Engineer: A loop phenylalanine, next to an aspartate, marks this site on an mRNA interferase. The binder is an antibody Fv, with heavy (HC) and light (LC) chains each numbered sequentially.

The target is: MSSKIFSKEGKTQSIPREGDIWLVKFEKLKEFSKPYRPCLVVSNDFQNEFDDKIVVVPTTTDDIEDIQPFEVFIENTPETGLDFPSKLLCNYPHTIYKKLRLADKQCLGIVSPEIMKKVKKALKIVLNLEN

The starting design is: VH: QVQLQQSGAELVKPGASVKLSCKASGYIFTIHRMYWVKQRPGQGLEWIGEIFPVDGGTNFNEKFKSKATLTVDKSSSTAYMQLSSLTSEDSAVYYCTRGAGFAYWGQGTLVTVSA VL: DIQMTQSPASLSVSVGETVTITCRASENVSLFLAWYQQKQGKSPQLLVYAASKLADGVPSRFSGSGSGTQYSLKINSLQSEDFGSYYCQHYYKDTSTFGGGTKLEIK

The two are predicted to dock like this:
């Protein structure tokens, strides 16, 4: 158990849920130029609770005016908790260890059911899951 | 409610340093950027820089890179800005704000540099 | 750094008039542009974020528009409480710059 998870406030880390936006530590991964990046949890809630690993989709603030079919625009609102207008890179899902990569004890926020529906559609395209 | 409570006014002599504080409440301090802004009397707003509390990472306006030092104390949800080698040009109100595009500003701290 | 040129620097207008304030960025800042109102002796207050999104509680007579390098704040049917200073700010990438400001005086 990481001391960083418990030593600051004495609280246990919240269980990530499908549709949450969490700040994720990507330090030392060459495909990410920034060490921390908001990500959307897309794995199901049984995995999110009981596995050491979850699947996330990263955000970017680059080229947010140019949205591809496998990308989803999201706004910086109180609900999402994002600092910047962003897009979700659904063509770039990552499996991450919760204890290693989640940067804090709580999520930034959540996406709407409408956004999650768009994300699921984009993931079907990316992963060739239709038909 | 989100609140940013800044430290009180400072009267300091040229050449000294001063450390200003900004205590955050009502949101998760560690995962949101904090900006600092300068405003001289009768003048406009100048962005000084930002700090990301999760790792202490900073970005600065080049004009302020040697003037300002930004730090945080995550346990008290407090951001700090130290201004060094003060001159009369540093006399201003200094604001903290939770990043651009959000409506959360501190009340400002007046710094007066006087011989 | 990205420079922000804000105009006009000052403006004297009557209640009920329509005002437009402009900001030009030296580079494309996309949607990363905000507008603020500042009353004398007070902290700035957010009016518009993401170039065109109205902040909570801001009257609908305020609107933001623009893209790329050119942005505007429009105030329809000016009210007496709208006097003060107005600033644009870009927050594109890992830096930020404010415009020089516009002082709006009510006749």

Analyst: That phenylalanine, target F84, lies against HC R33, LC F32 and LC Y91, while target D83 hydrogen-bonds to the first HC loop. All structures and outcomes here are computed rather than measured, so real binding may differ.

Engineer: Is the HC I28T/G57D variant worse at binding than the start?

Analyst: No, it is predicted to be better, and it becomes the baseline. HC I28 rests on target Q106, whereas the smaller, polar threonine only grazes target D104 and Q106. HC 57 has no lasting contact either way, so the contacts don't explain the gain.

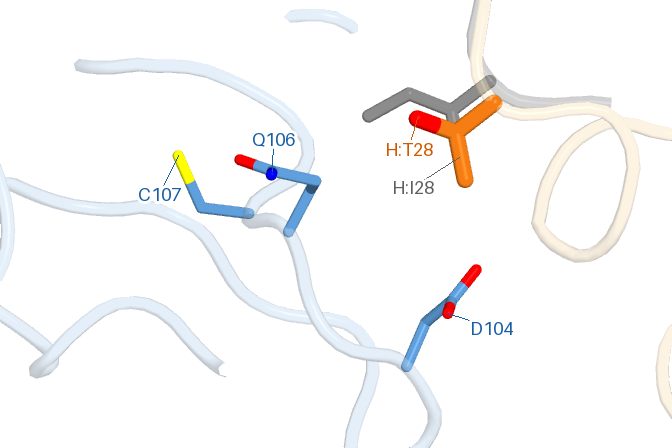
HC I28T near target D104, Q106 and C107, with the old side chain gray, the new one orange and target residues blue. Throughout, dashed lines are the polar contacts of just the one model drawn; the discussion ignores those that don't recur across predictions.

Engineer: What is the impact of HC V54D with LC A50G on binding strength?

Analyst: Predicted strength falls sharply, so the baseline stays. HC V54 sits against target Y36, and LC A50 skims target N76 and P85. The variant cannot be placed reliably. A charge beside the tyrosine ring may be costly, but neither mutation is isolated.

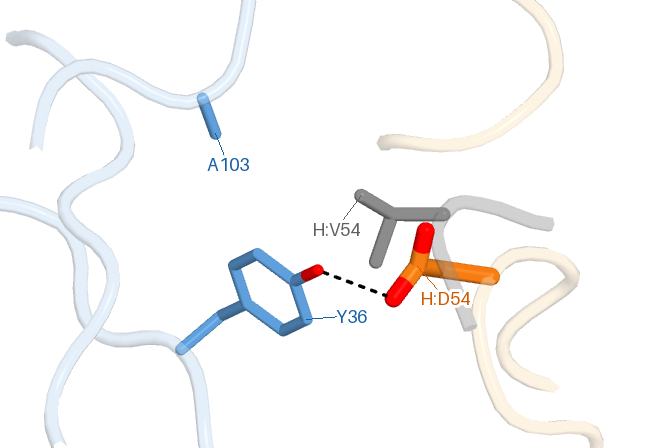
HC V54D beside target Y36 and A103.

Engineer: Would HC I31P with LC S30Y lose grip on the target?

Analyst: Yes, its modelled grip loosens greatly. HC I31 nestles among target L23, D104 and L108, while LC S30 brushes target I64 and E65. The new binding geometry is uncertain; proline might distort its loop, or tyrosine might crowd the interface.

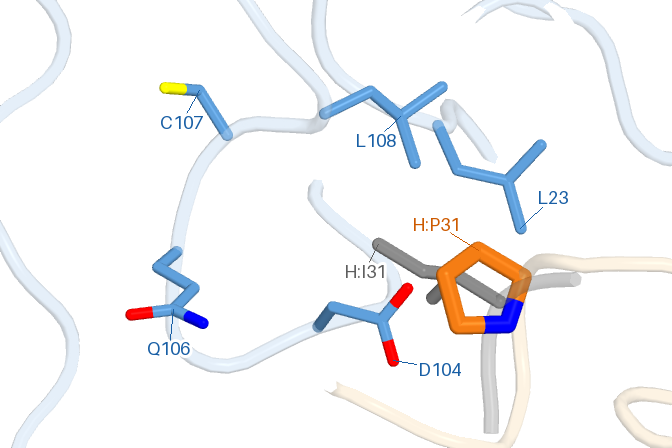
HC I31P among target L23, D104 and L108.

Engineer: Is HC R33N/Y35E with LC Y91W worse than the baseline?

Analyst: Yes, far worse in the prediction. All three original residues meet target F84, HC Y35 only lightly, and the HC R33 backbone bonds to target D83. No dependable arrangement emerges, perhaps because so much changes around one ring.

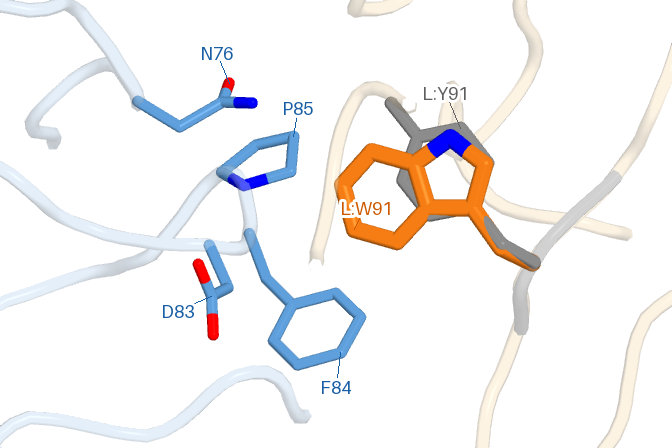
LC Y91W, laid onto the earlier design's pose, near target N76, D83, F84 and P85.

Engineer: How does HC R98Q/A100I affect binding strength?

Analyst: Computed strength decreases. HC 98 loses its faint touch on target D83. HC A100 fits against target D83 and F84, sharing a backbone hydrogen bond with D83, but isoleucine lies on target N76, T77 and P78 instead. Its branched bulk may displace the loop.

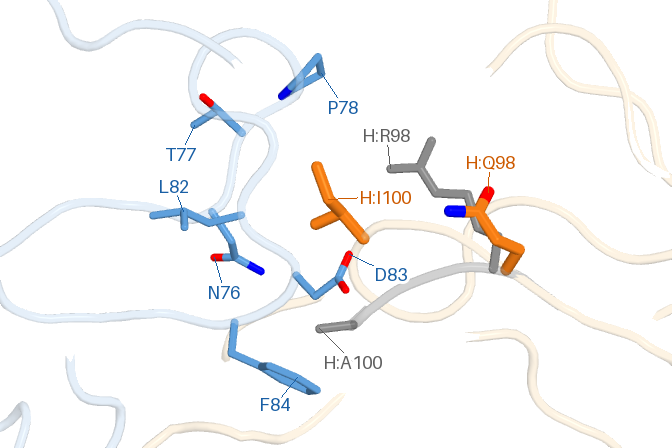
HC R98Q/A100I near target N76, T77, P78, D83 and F84.

Engineer: Would HC R33H/G99I loosen the grip?

Analyst: No, the predicted grip tightens, and both mutations carry forward. HC H33 keeps the backbone bond to target D83, adds another hydrogen bond to it, and removes a positive charge close to target K34. HC I99 covers target D83 and F84, where glycine hardly reaches D83. The HC A100 backbone also gains a bond to target N76. Less repulsion and fuller packing may both help.

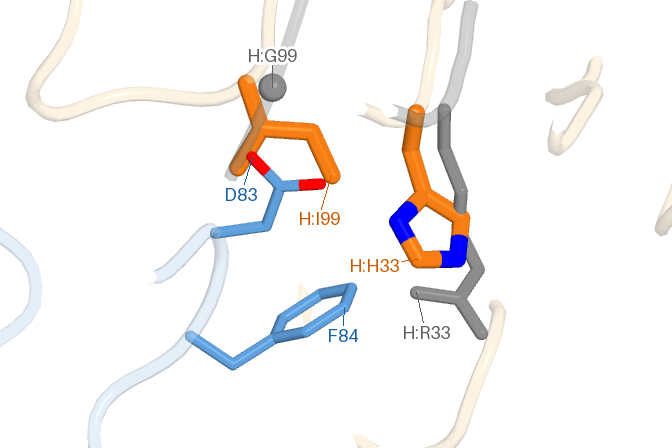
HC R33H/G99I beside target D83 and F84.

Engineer: Is HC I31G with LC L33F a worse binder than that?

Analyst: No, it is expected to be better, and it is the new baseline. Glycine gives up most contact with target L23, D104 and L108, and LC 33 stays off the target. However, HC T28 settles onto target D104, HC H32 onto target D83, and LC L31 onto target F73, suggesting that the loops reseat.

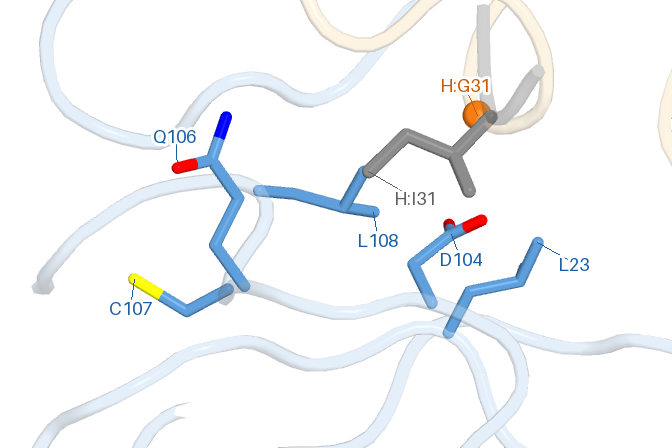
HC I31G near target L23, D104 and L108.

Engineer: Identify the impact of HC V54Y with LC S30K/F32S.

Analyst: Predicted binding weakens greatly. HC Y54 adds target K25 and A103 to valine's contacts, but LC K30 loses the hydrogen bond to target E65. LC F32 spans target T61, I64, F84 and P85, whereas serine reaches only P85. The salt bridge from LC D94 to target K34 also goes. These losses plausibly outweigh tyrosine's reach.

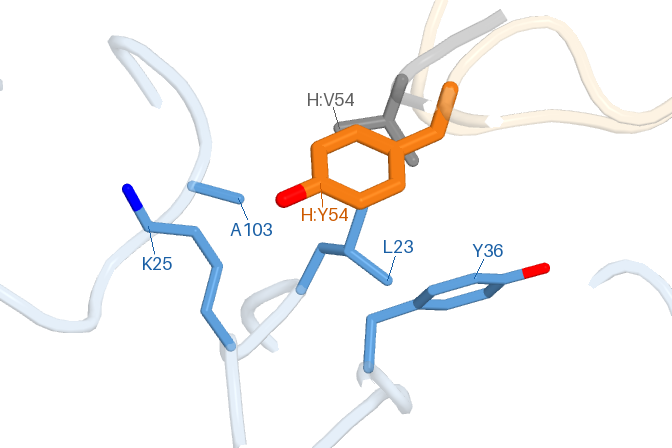
HC V54Y among target L23, K25, Y36 and A103.

Engineer: If HC D55Y with LC Y49L were made, would it lose grip?

Analyst: Yes, its computed grip loosens. HC 55 lies on target Y36 either way. Framework residue LC 49 trades light contact with target N76 and T77 for firmer contact with N76 alone. Neither change clearly explains the loss.

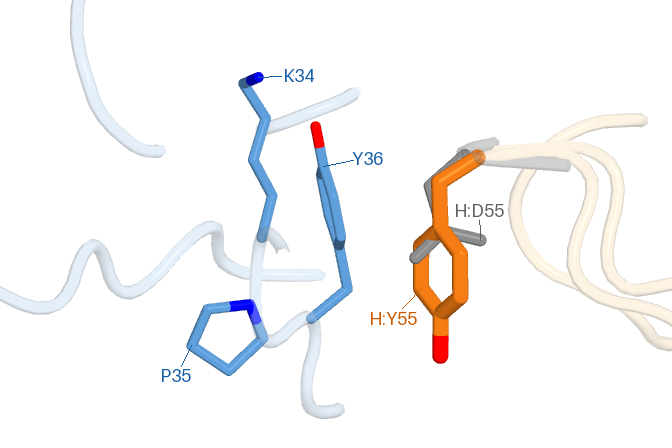
HC D55Y beside target K34, P35 and Y36.

Engineer: Is HC F102S with LC K53R worse at binding?

Analyst: No, it is predicted to be about equivalent, and the baseline stays. HC F102 covers target T77, P78, G81 and L82, while serine just grazes P78. LC R53 preserves the salt bridge to target E75. The ring seems dispensable, unless arginine compensates.

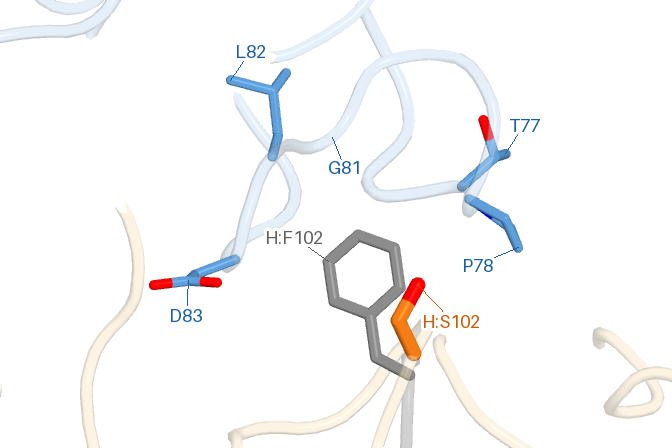
HC F102S near target T77, P78, G81 and L82.

Engineer: What does LC S30D/F32H do to binding strength?

Analyst: Modelled strength drops steeply, although both residues gain hydrogen bonds to the target backbone. LC D30 puts a negative charge near target E65, serine's bonding partner. LC H32 loses the contact with target T61, and LC L31 leaves target F73 and P85. Repulsion and poorer hydrophobic packing probably outweigh the new bonds.

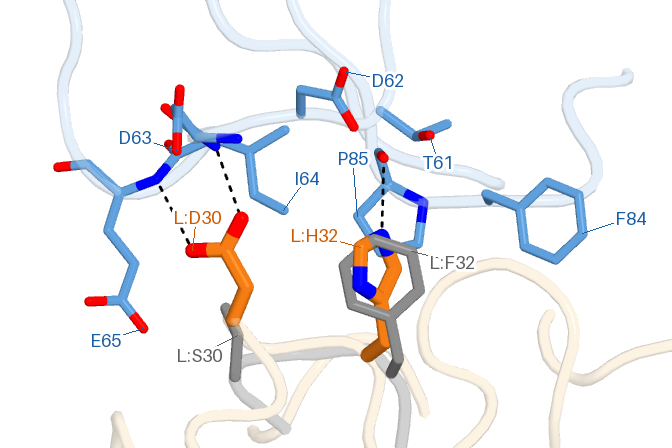
LC S30D/F32H near target T61, I64, E65, F84 and P85.

Engineer: Would HC F102N with LC L31I/Y91Q lose grip?

Analyst: No, its expected grip tightens, making it the baseline. HC N102 retains only target P78, LC Q91 eases off target F84, and LC I31 keeps leucine's contacts with target I64, F73 and P85. Target N76 gains a backbone bond with HC G101 and packing from LC Y49. Shedding the rings may let these neighbors approach.

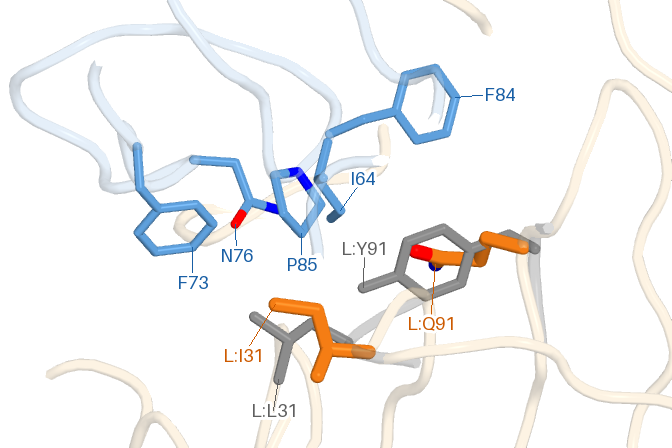
LC L31I/Y91Q among target I64, F73, N76, F84 and P85.

Engineer: Is HC V54G with LC A50I worse than this baseline?

Analyst: Yes, predicted binding is worse. HC V54 presses on target L23 and Y36, while glycine scarcely reaches Y36. LC I50 meets target E75 and P85 more fully than alanine does, but apparently cannot offset the lost nonpolar contact.

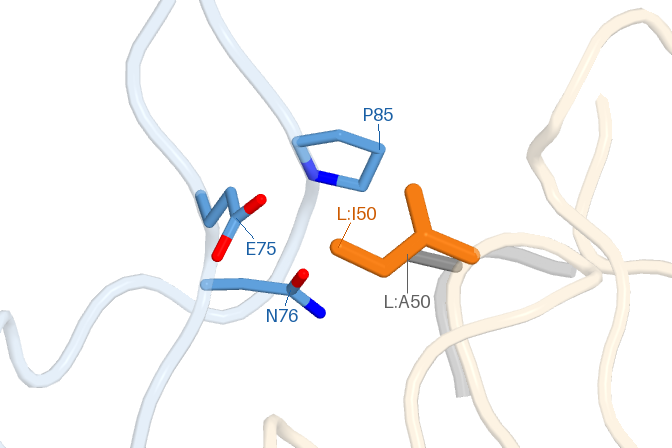
LC A50I beside target E75, N76 and P85.

Engineer: And the impact of LC I31K/Y49H?

Analyst: Computed binding strength decreases. LC K31 abandons target I64, F73 and P85, a hydrophobic patch ill suited to a charge, and merely brushes target E65. LC H49 keeps target N76 but loses T77. The bonds from HC G101 to target N76 and from LC S30 to target E65 also disappear.

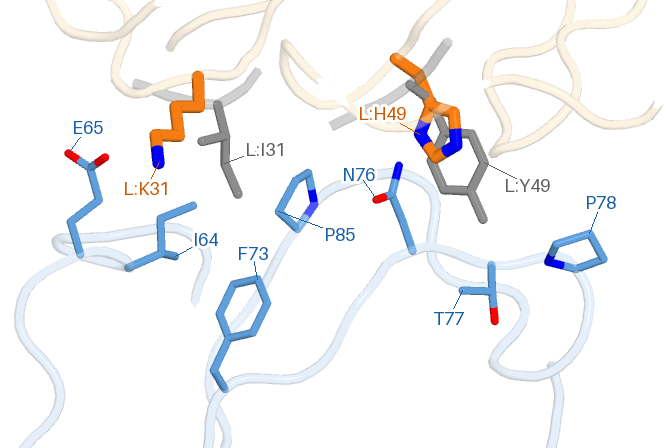
LC I31K/Y49H near target I64, E65, F73, N76, T77 and P85.

Engineer: Which design is best overall?

Analyst: The one carrying HC I28T/I31G/R33H/G57D/G99I/F102N and LC L31I/L33F/Y91Q. It is predicted to bind far better than the start, with a confidently modelled interface.

Its sequence is: VH: QVQLQQSGAELVKPGASVKLSCKASGYTFTGHHMYWVKQRPGQGLEWIGEIFPVDGDTNFNEKFKSKATLTVDKSSSTAYMQLSSLTSEDSAVYYCTRIAGNAYWGQGTLVTVSA VL: DIQMTQSPASLSVSVGETVTITCRASENVSIFFAWYQQKQGKSPQLLVYAASKLADGVPSRFSGSGSGTQYSLKINSLQSEDFGSYYCQHQYKDTSTFGGGTKLEIK

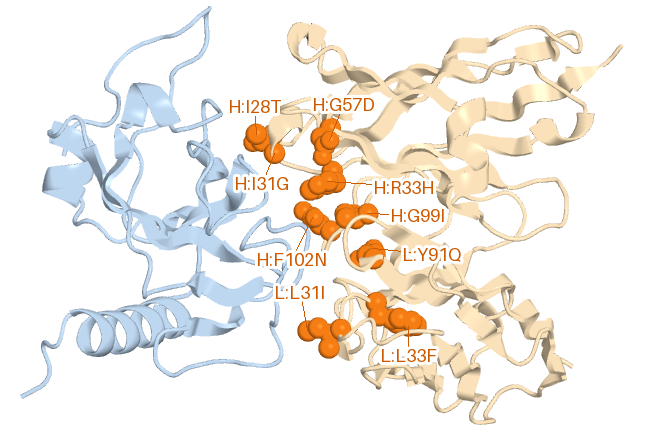
The whole final complex, with the target pale blue, the binder pale orange and side chains that differ from the start as orange spheres.

Engineer: What does this target want from a binder?

Analyst: The mutations come in groups, so individual preferences are inferences. At the center, the predictions favor histidines at HC 32 and 33 hydrogen-bonding to target D83, with HC I99 against target D83 and F84. They favor nonpolar side chains on either side: LC I31 and F32 over target I64 and P85, and HC F52 and V54 at the patch formed by target L23 and Y36.

Around the rim, the favored design pairs LC K53, K93 and D94 with the opposite charges of target E75, D62 and K34. Small hydroxyl residues supply hydrogen bonds: HC T28 to target Q106, HC T30 to target D104, and LC S30 to target E65. HC 31, HC 102 and LC 91 need not be bulky.

The predictions disfavor variants that put charge at LC 30, LC 31 or HC 54, enlarge HC A100, place proline at HC 31, or replace LC F32, LC Y49 or HC V54.